# An antibody Fv against a bacterial DUF4258 protein

The target was a bacterial protein containing a DUF4258 domain, and the sequence may represent only one domain of it.

Target sequence: MRWILGWKWTDHVISQMKERNIQENLIELTLDNPDEIAVGNRERKIYQKKFEDKLLRVIVDGDKIITAYFTKKISKYLSKGESK

Starting Fv: VH: QVQLQQSDAELVKPGASVKISCKASGYNITDTIMHWAKQKPEQGLEWIGYIFQEYGITKYNEKFKGKATLTADKSSSTAYMQLNSLTSEDSAVYFCKRNSPDHWGQGTTLTVSS VL: DIQMTQSPASLSVSVGETVTITCRASENIGYRLAWYQQKQGKSPQLLVYAADNLADGVPSRFSGSGSGTQYSLKINSLQSEDFGSYYCQHYRKSPHTFGGGTRLEIK

Modelled complex:
Amino acid sequence: MRWILGWKWTDHVISQMKERNIQENLIELTLDNPDEIAVGNRERKIYQKKFEDKLLRVIVDGDKIITAYFTKKISKYLSKGESK
Amino acid sequence: QVQLQQSDAELVKPGASVKISCKASGYNITDTIMHWAKQKPEQGLEWIGYIFQEYGITKYNEKFKGKATLTADKSSSTAYMQLNSLTSEDSAVYFCKRNSPDHWGQGTTLTVSS
Amino acid sequence: DIQMTQSPASLSVSVGETVTITCRASENIGYRLAWYQQKQGKSPQLLVYAADNLADGVPSRFSGSGSGTQYSLKINSLQSEDFGSYYCQHYRKSPHTFGGGTRLEIK
């Protein structure tokens, strides 16, 4: 487990982000300036930010990044997306 | 090699506007996050905000909303900071800074004098 | 906003001494802290990121430590090129606030 940008990253998560072609900068922006924060399973926080037509979801537990992924299902996860 | 070349020092009157440039060589400035900071001799450093032009994202320190506007141009690989309604409190050195890997421009001195 | 209280504001020391500079955050910043060195008339240069990771090319006499709200930069066996100003900065959330700085001068 390593500290990258002040967050704990496992080797699995680092490899997973590389496979998914998710830039470190996008994760940083999402953690710094999310559009919405949700609470998921096991009370983990989910930082969410739109990038063009996709939503980046970053799942964290304390200071540890659990996983991150893009989805096109923006209205499913953002309350403001449905009201507009 | 990476370089961030900022525009020359400015001497301007109160009430004017100024546009400070930060030209990247060795990479394209719009592909990464660019920060801006203000430094006054007695006050140290202040973070102004950042821009990630690729995704049309800006973030401002609330203290600088309305004062600073961050833009960038892909074709010239240049970031810009416009400062409006200048007062003597805006006299400072202004830096651009690439988010990662860390790299700073040389600074642009702004003097606002009546 | 998270305030960073940096101390001391200035320090006069001799070459070969060990120096510790501290920053206190007004709330938990979770290791999201950087240290910068700035020499007179120059731009800041990154020394430490994520509280305790040395930036590339930084001599091993520099070290960062801390957690939560309390962080330190230590310079062992100070060299003549280490004189200048030092700043901490958190990047836990916007705005990314700097400490007030520490001027390190030769005694």

The site comprised an N-terminal segment from W3 to W7, a helix bearing N25, L26, E28, L29 and D32, and nearby strand and loop residues such as N33, K49 and D63. VH lay mainly against the helix, while VL covered the N-terminal segment and also reached target D32.

Binder residues are marked VH or VL, all others belong to the target, and numbering is sequential along each chain. All structures and binding effects described here were predicted by computation, and none was measured. Each step was compared with the reference, the best design up to that point.

## VL and the N-terminal segment

Step 1 introduced VL R32->H and VL K93->R, and scored above the starting design. VL H32 kept the arginine's hydrogen bond to the G6 backbone and its packing on G6 and W7, but gave up the salt bridge to D63. VL R93, like the lysine, only grazed target D32. Elsewhere, VL R92 gained a hydrogen bond to Y47, and VH N99 lost one to N25. These exchanges did not clearly explain the gain. Both mutations were carried forward.

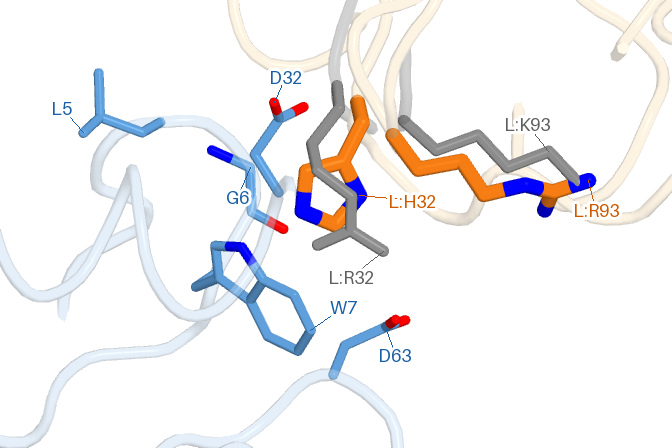
VL R32->H and VL K93->R with target L5, G6, W7, D32 and D63, showing old side chains in gray, new ones in orange and target residues in blue. Dashes in these pictures mark polar contacts in a single prediction; a bond that most other predictions lack is treated as absent in the text.

In step 2, VH T32->D with VL Y91->T scored above the reference. VH D32 turned a marginal contact with N25 into a hydrogen bond. VL T91 still packed on L5 and added a hydrogen bond to its backbone, while VL H32 gained one to D63. A short hydroxyl side chain plausibly suited the exposed backbone, although either mutation could have supplied the gain. This design became the reference.

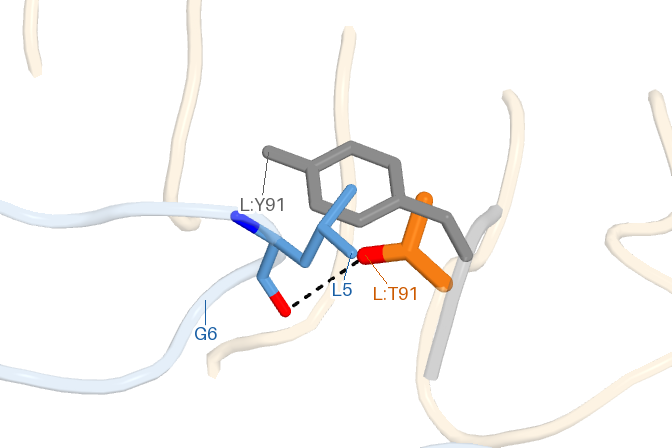
VL Y91->T with target L5 and G6.

## The helix and its flanks

Step 3, VH Y50->I with VL N53->S, scored far below the reference. VH Y50 had packed on L29 and target D32 and hydrogen-bonded to the latter. Isoleucine, shorter and without a hydroxyl, scarcely reached L29. VL position 53 only brushed W3 before and after, making the lost tyrosine the likelier cause.

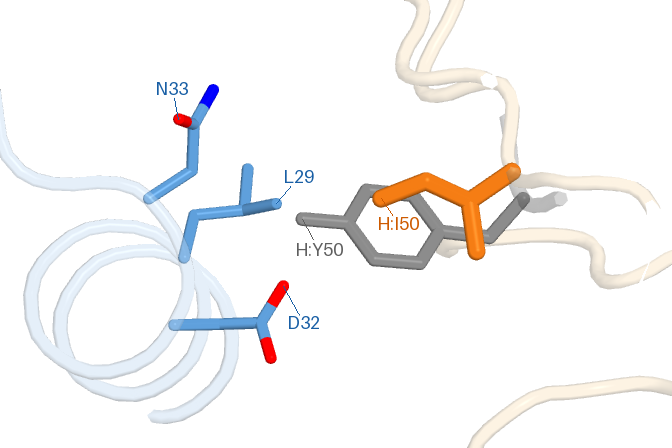
VH Y50->I with target L29, D32 and N33.

VH Y55->V and VL G30->R, combined in step 4, scored below the reference. Valine still packed on L26. VL R30 packed on G62, where glycine had only grazed D63, and the hydrogen bond from VL H32 to D63 disappeared. The bulkier residue may have disturbed this loop.

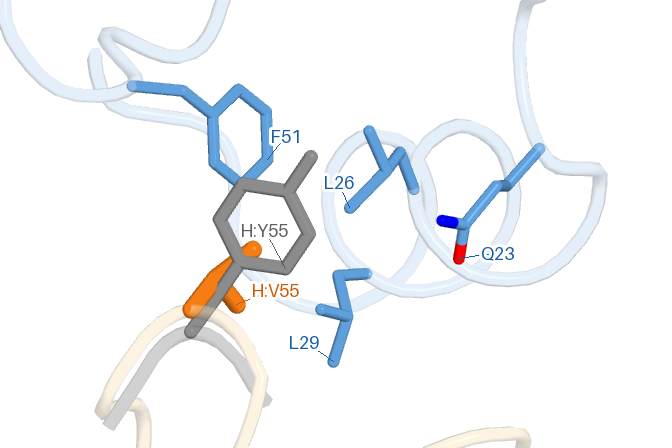
VH Y55->V with target Q23, L26, L29 and F51.

Step 5 paired VH F52->L with VL H32->M and also scored below the reference. VH F52 had covered N25, L26 and L29, whereas leucine kept only L29. VL M32 packed along L5, G6 and W7 but lacked the histidine's hydrogen bonds to D63 and the backbone, by then at L5. Either loss could have mattered.

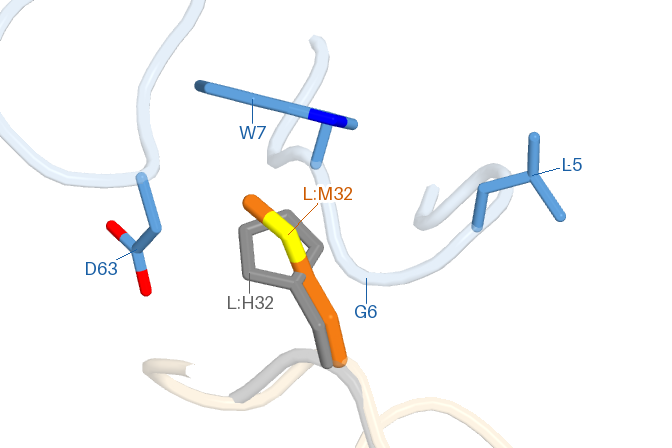
VL H32->M with target L5, G6, W7 and D63.

With VH D31->Q and VL H32->E, step 6 scored far below the reference. No reliable binding pose emerged, so the new contacts were unknown. VH D31 had bonded to N25 through its backbone. Glutamate at VL position 32 would have replaced a hydrogen-bond partner of D63 with a like charge, a possible source of repulsion.

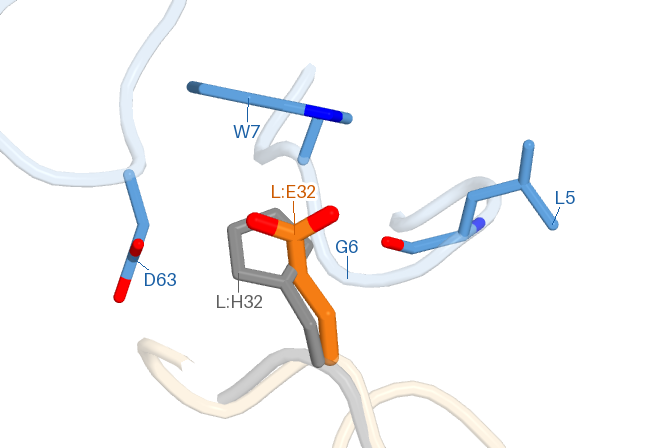
VL H32->E laid onto the earlier design's pose, with target L5, G6, W7 and D63.

Step 7 brought VH I33->V and VL Y49->N, and scored far below the reference, again without a dependable pose. VH I33 had packed on N25 and L29, and the framework residue VL Y49 on W3. Shrinking both may have weakened two separate areas of packing at once.

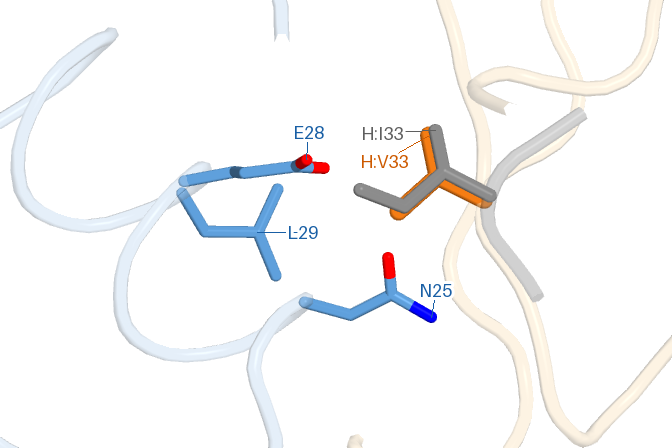
VH I33->V with target N25, E28 and L29.

For step 8, VH Y50->L with VH F52->W, the design scored far below the reference and could not be placed with confidence. Both original rings had rested on L29. Leucine could not supply the hydroxyl that bonded to target D32, and tryptophan may have been too bulky for the helix face.

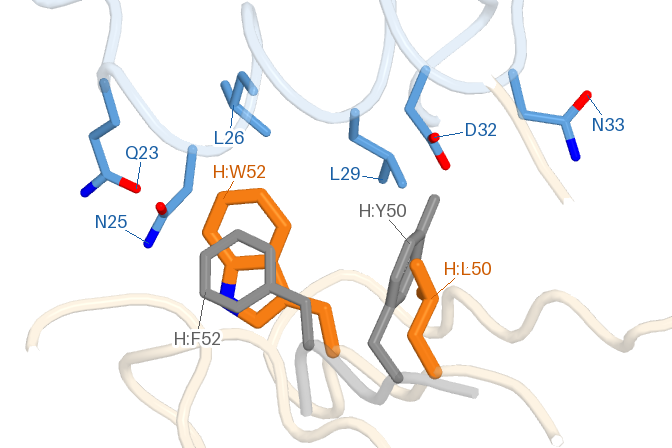
VH F52->W and VH Y50->L with target Q23, N25, L26, L29, D32 and N33.

## The margins around W3, L26 and K49

Step 9 combined VH Y55->V with VL N53->R and scored above the reference. Valine again packed on L26. VL R53 packed on W3, which asparagine had hardly reached, and arginine's long, flat-ended side chain is well suited to an indole ring. VH D32 also came near the like-charged E28. Since step 4 had the same valine on the same reference, the opposite outcomes pointed to the VL partners. Both mutations entered the reference.

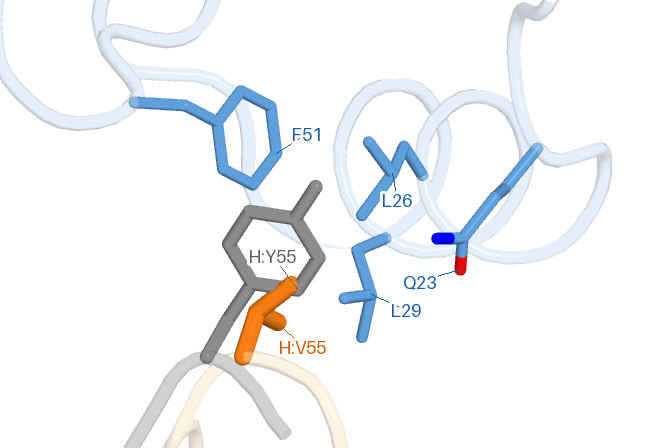
VH Y55->V with target Q23, L26, L29 and F51.

Step 10, VH I57->T with VL S94->H, scored far below the reference. Threonine kept the isoleucine's packing on L29 but lost F51. VL H94 packed on target D32 and still hydrogen-bonded to it, but the serine's additional backbone bond was gone. VH D32 also lost its bond to N25, and VH V55 moved from L26 to L29 and F51, suggesting a shifted fit.

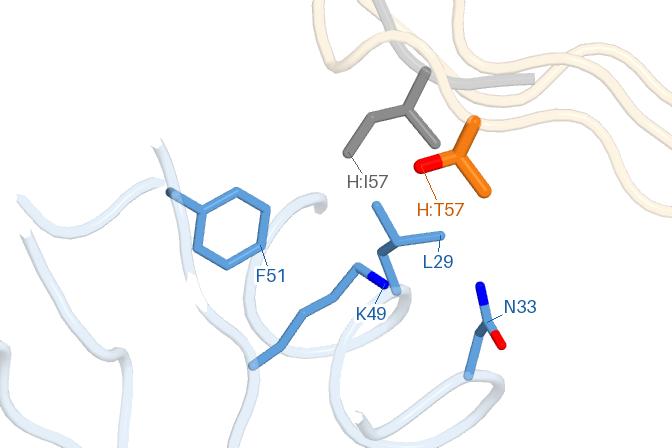
VH I57->T with target L29, N33, K49 and F51.

VH I57->F and VL D52->S made up step 11, which scored above the reference. Phenylalanine kept L29 and exchanged F51 for N33 and K49, while VH Y50 gained a hydrogen bond to N33. VL position 52 had no stable target contact in either form. The broader ring was thus the more evident explanation, though removing a charge may have helped indirectly. Both mutations were retained.

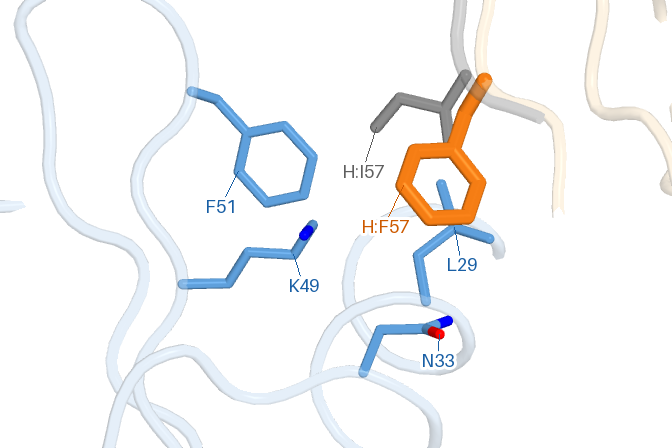
VH I57->F with target L29, N33, K49 and F51.

## The polar contacts of the helix and N-terminal segment

In step 12, VH Y50->K with VL S94->R scored far below the reference. Lysine formed a salt bridge with target D32 but lost the tyrosine's packing and its bond to N33. VL R94 bonded to N33 and the backbone of target D32, replacing the serine's paired bonds to that aspartate. Complementary charge apparently could not make up for the original fit.

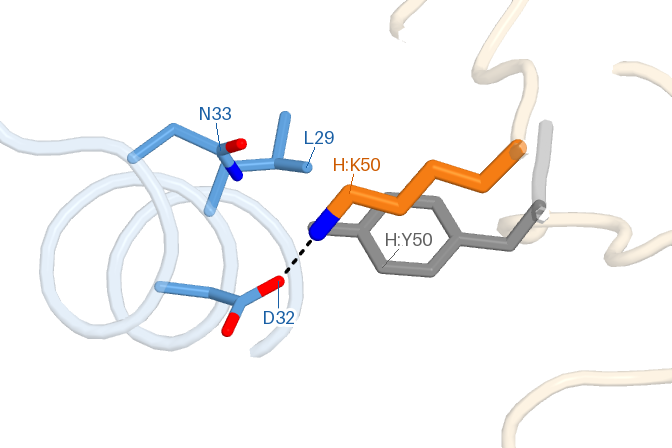
VH Y50->K with target L29, D32 and N33.

Step 13 introduced VH F52->D and VH N99->S, and scored far below the reference. VH D52 hydrogen-bonded to N25 but put a charge against the nonpolar L29, probably at a cost in desolvation. The shorter VH S99 lost the asparagine's bond to E28, and VH D32 lost its bond to N25.

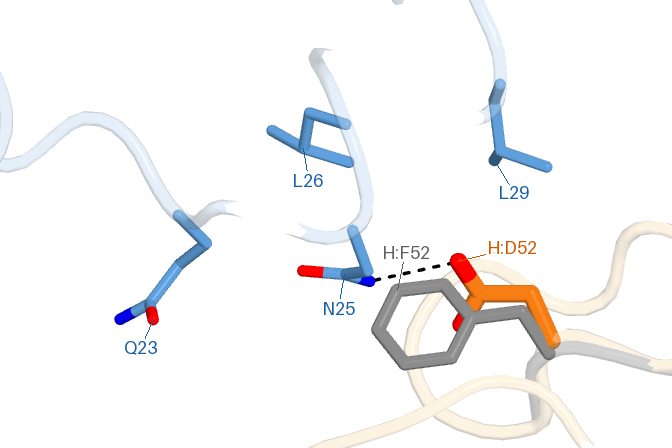
VH F52->D with target Q23, N25, L26 and L29.

Restoring two starting residues, VL H32->R and VL T91->Y, left step 14 far below the reference. Arginine bonded to the G6 backbone and tyrosine packed on L5, but the hydrogen bonds from these positions to the L5 backbone were lost, as was the histidine's bond to D63. VL Y49 also left W3. The result supported the smaller residues as a pair, without separating their contributions.

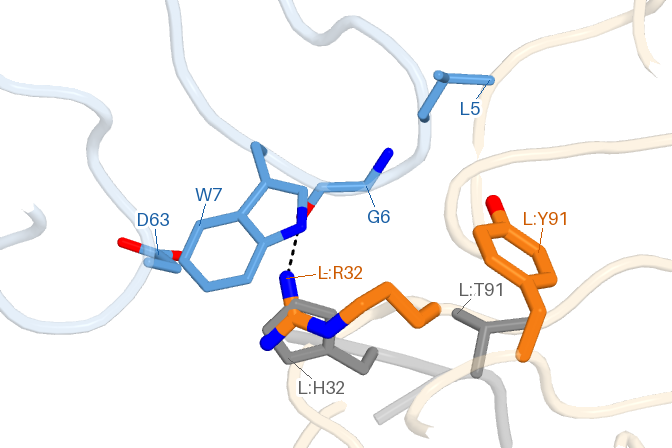
VL H32->R and VL T91->Y with target L5, G6, W7 and D63.

Step 15, VH F52->L with VH N99->H, scored below the reference. Histidine preserved the bond to E28 and added packing on L5. Leucine kept N25 but lost L29, so, as in step 5, it covered less of the helix than phenylalanine, which may explain the decline.

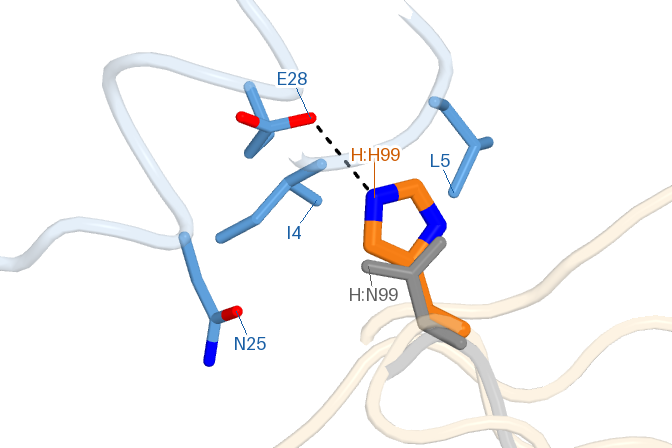
VH N99->H with target I4, L5, N25 and E28.

## The interface as a whole

The best design was that of step 11, which scored far above the start and had a confidently predicted interface. It carried T32->D, Y55->V and I57->F in VH, and R32->H, D52->S, N53->R, Y91->T and K93->R in VL.

Final Fv: VH: QVQLQQSDAELVKPGASVKISCKASGYNITDDIMHWAKQKPEQGLEWIGYIFQEVGFTKYNEKFKGKATLTADKSSSTAYMQLNSLTSEDSAVYFCKRNSPDHWGQGTTLTVSS VL: DIQMTQSPASLSVSVGETVTITCRASENIGYHLAWYQQKQGKSPQLLVYAASRLADGVPSRFSGSGSGTQYSLKINSLQSEDFGSYYCQHTRRSPHTFGGGTRLEIK

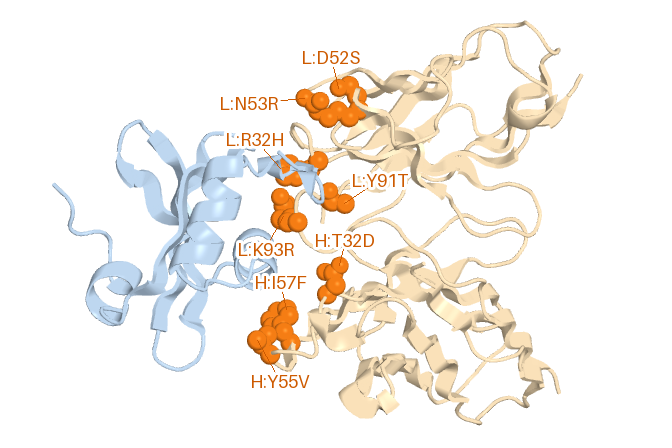
The final complex, with the target in pale blue, the binder in pale orange and side chains that differ from the start as orange spheres.

Because mutations came in pairs, preferences at single positions remained inferences. On the helix, the predictions favored enclosing L29 with VH I33 and the aromatic VH Y50, F52 and F57, while valine sufficed at VH position 55. They favored hydrogen bonds to target D32 from VH Y50 and a small VL S94, alongside the unvaried VL H96. VH D32 and VH N99 supplied polar partners for N25 and E28.

Along the N-terminal segment, the predictions favored compact hydrogen-bonding residues, VL H32 and VL T91, against the L5 backbone, with VL Y49 and a long VL R53 packing on W3. They disfavored designs that replaced VH Y50 or F52, shrank the side chains around L29, enlarged VL G30 or S94, or placed an acid beside D63.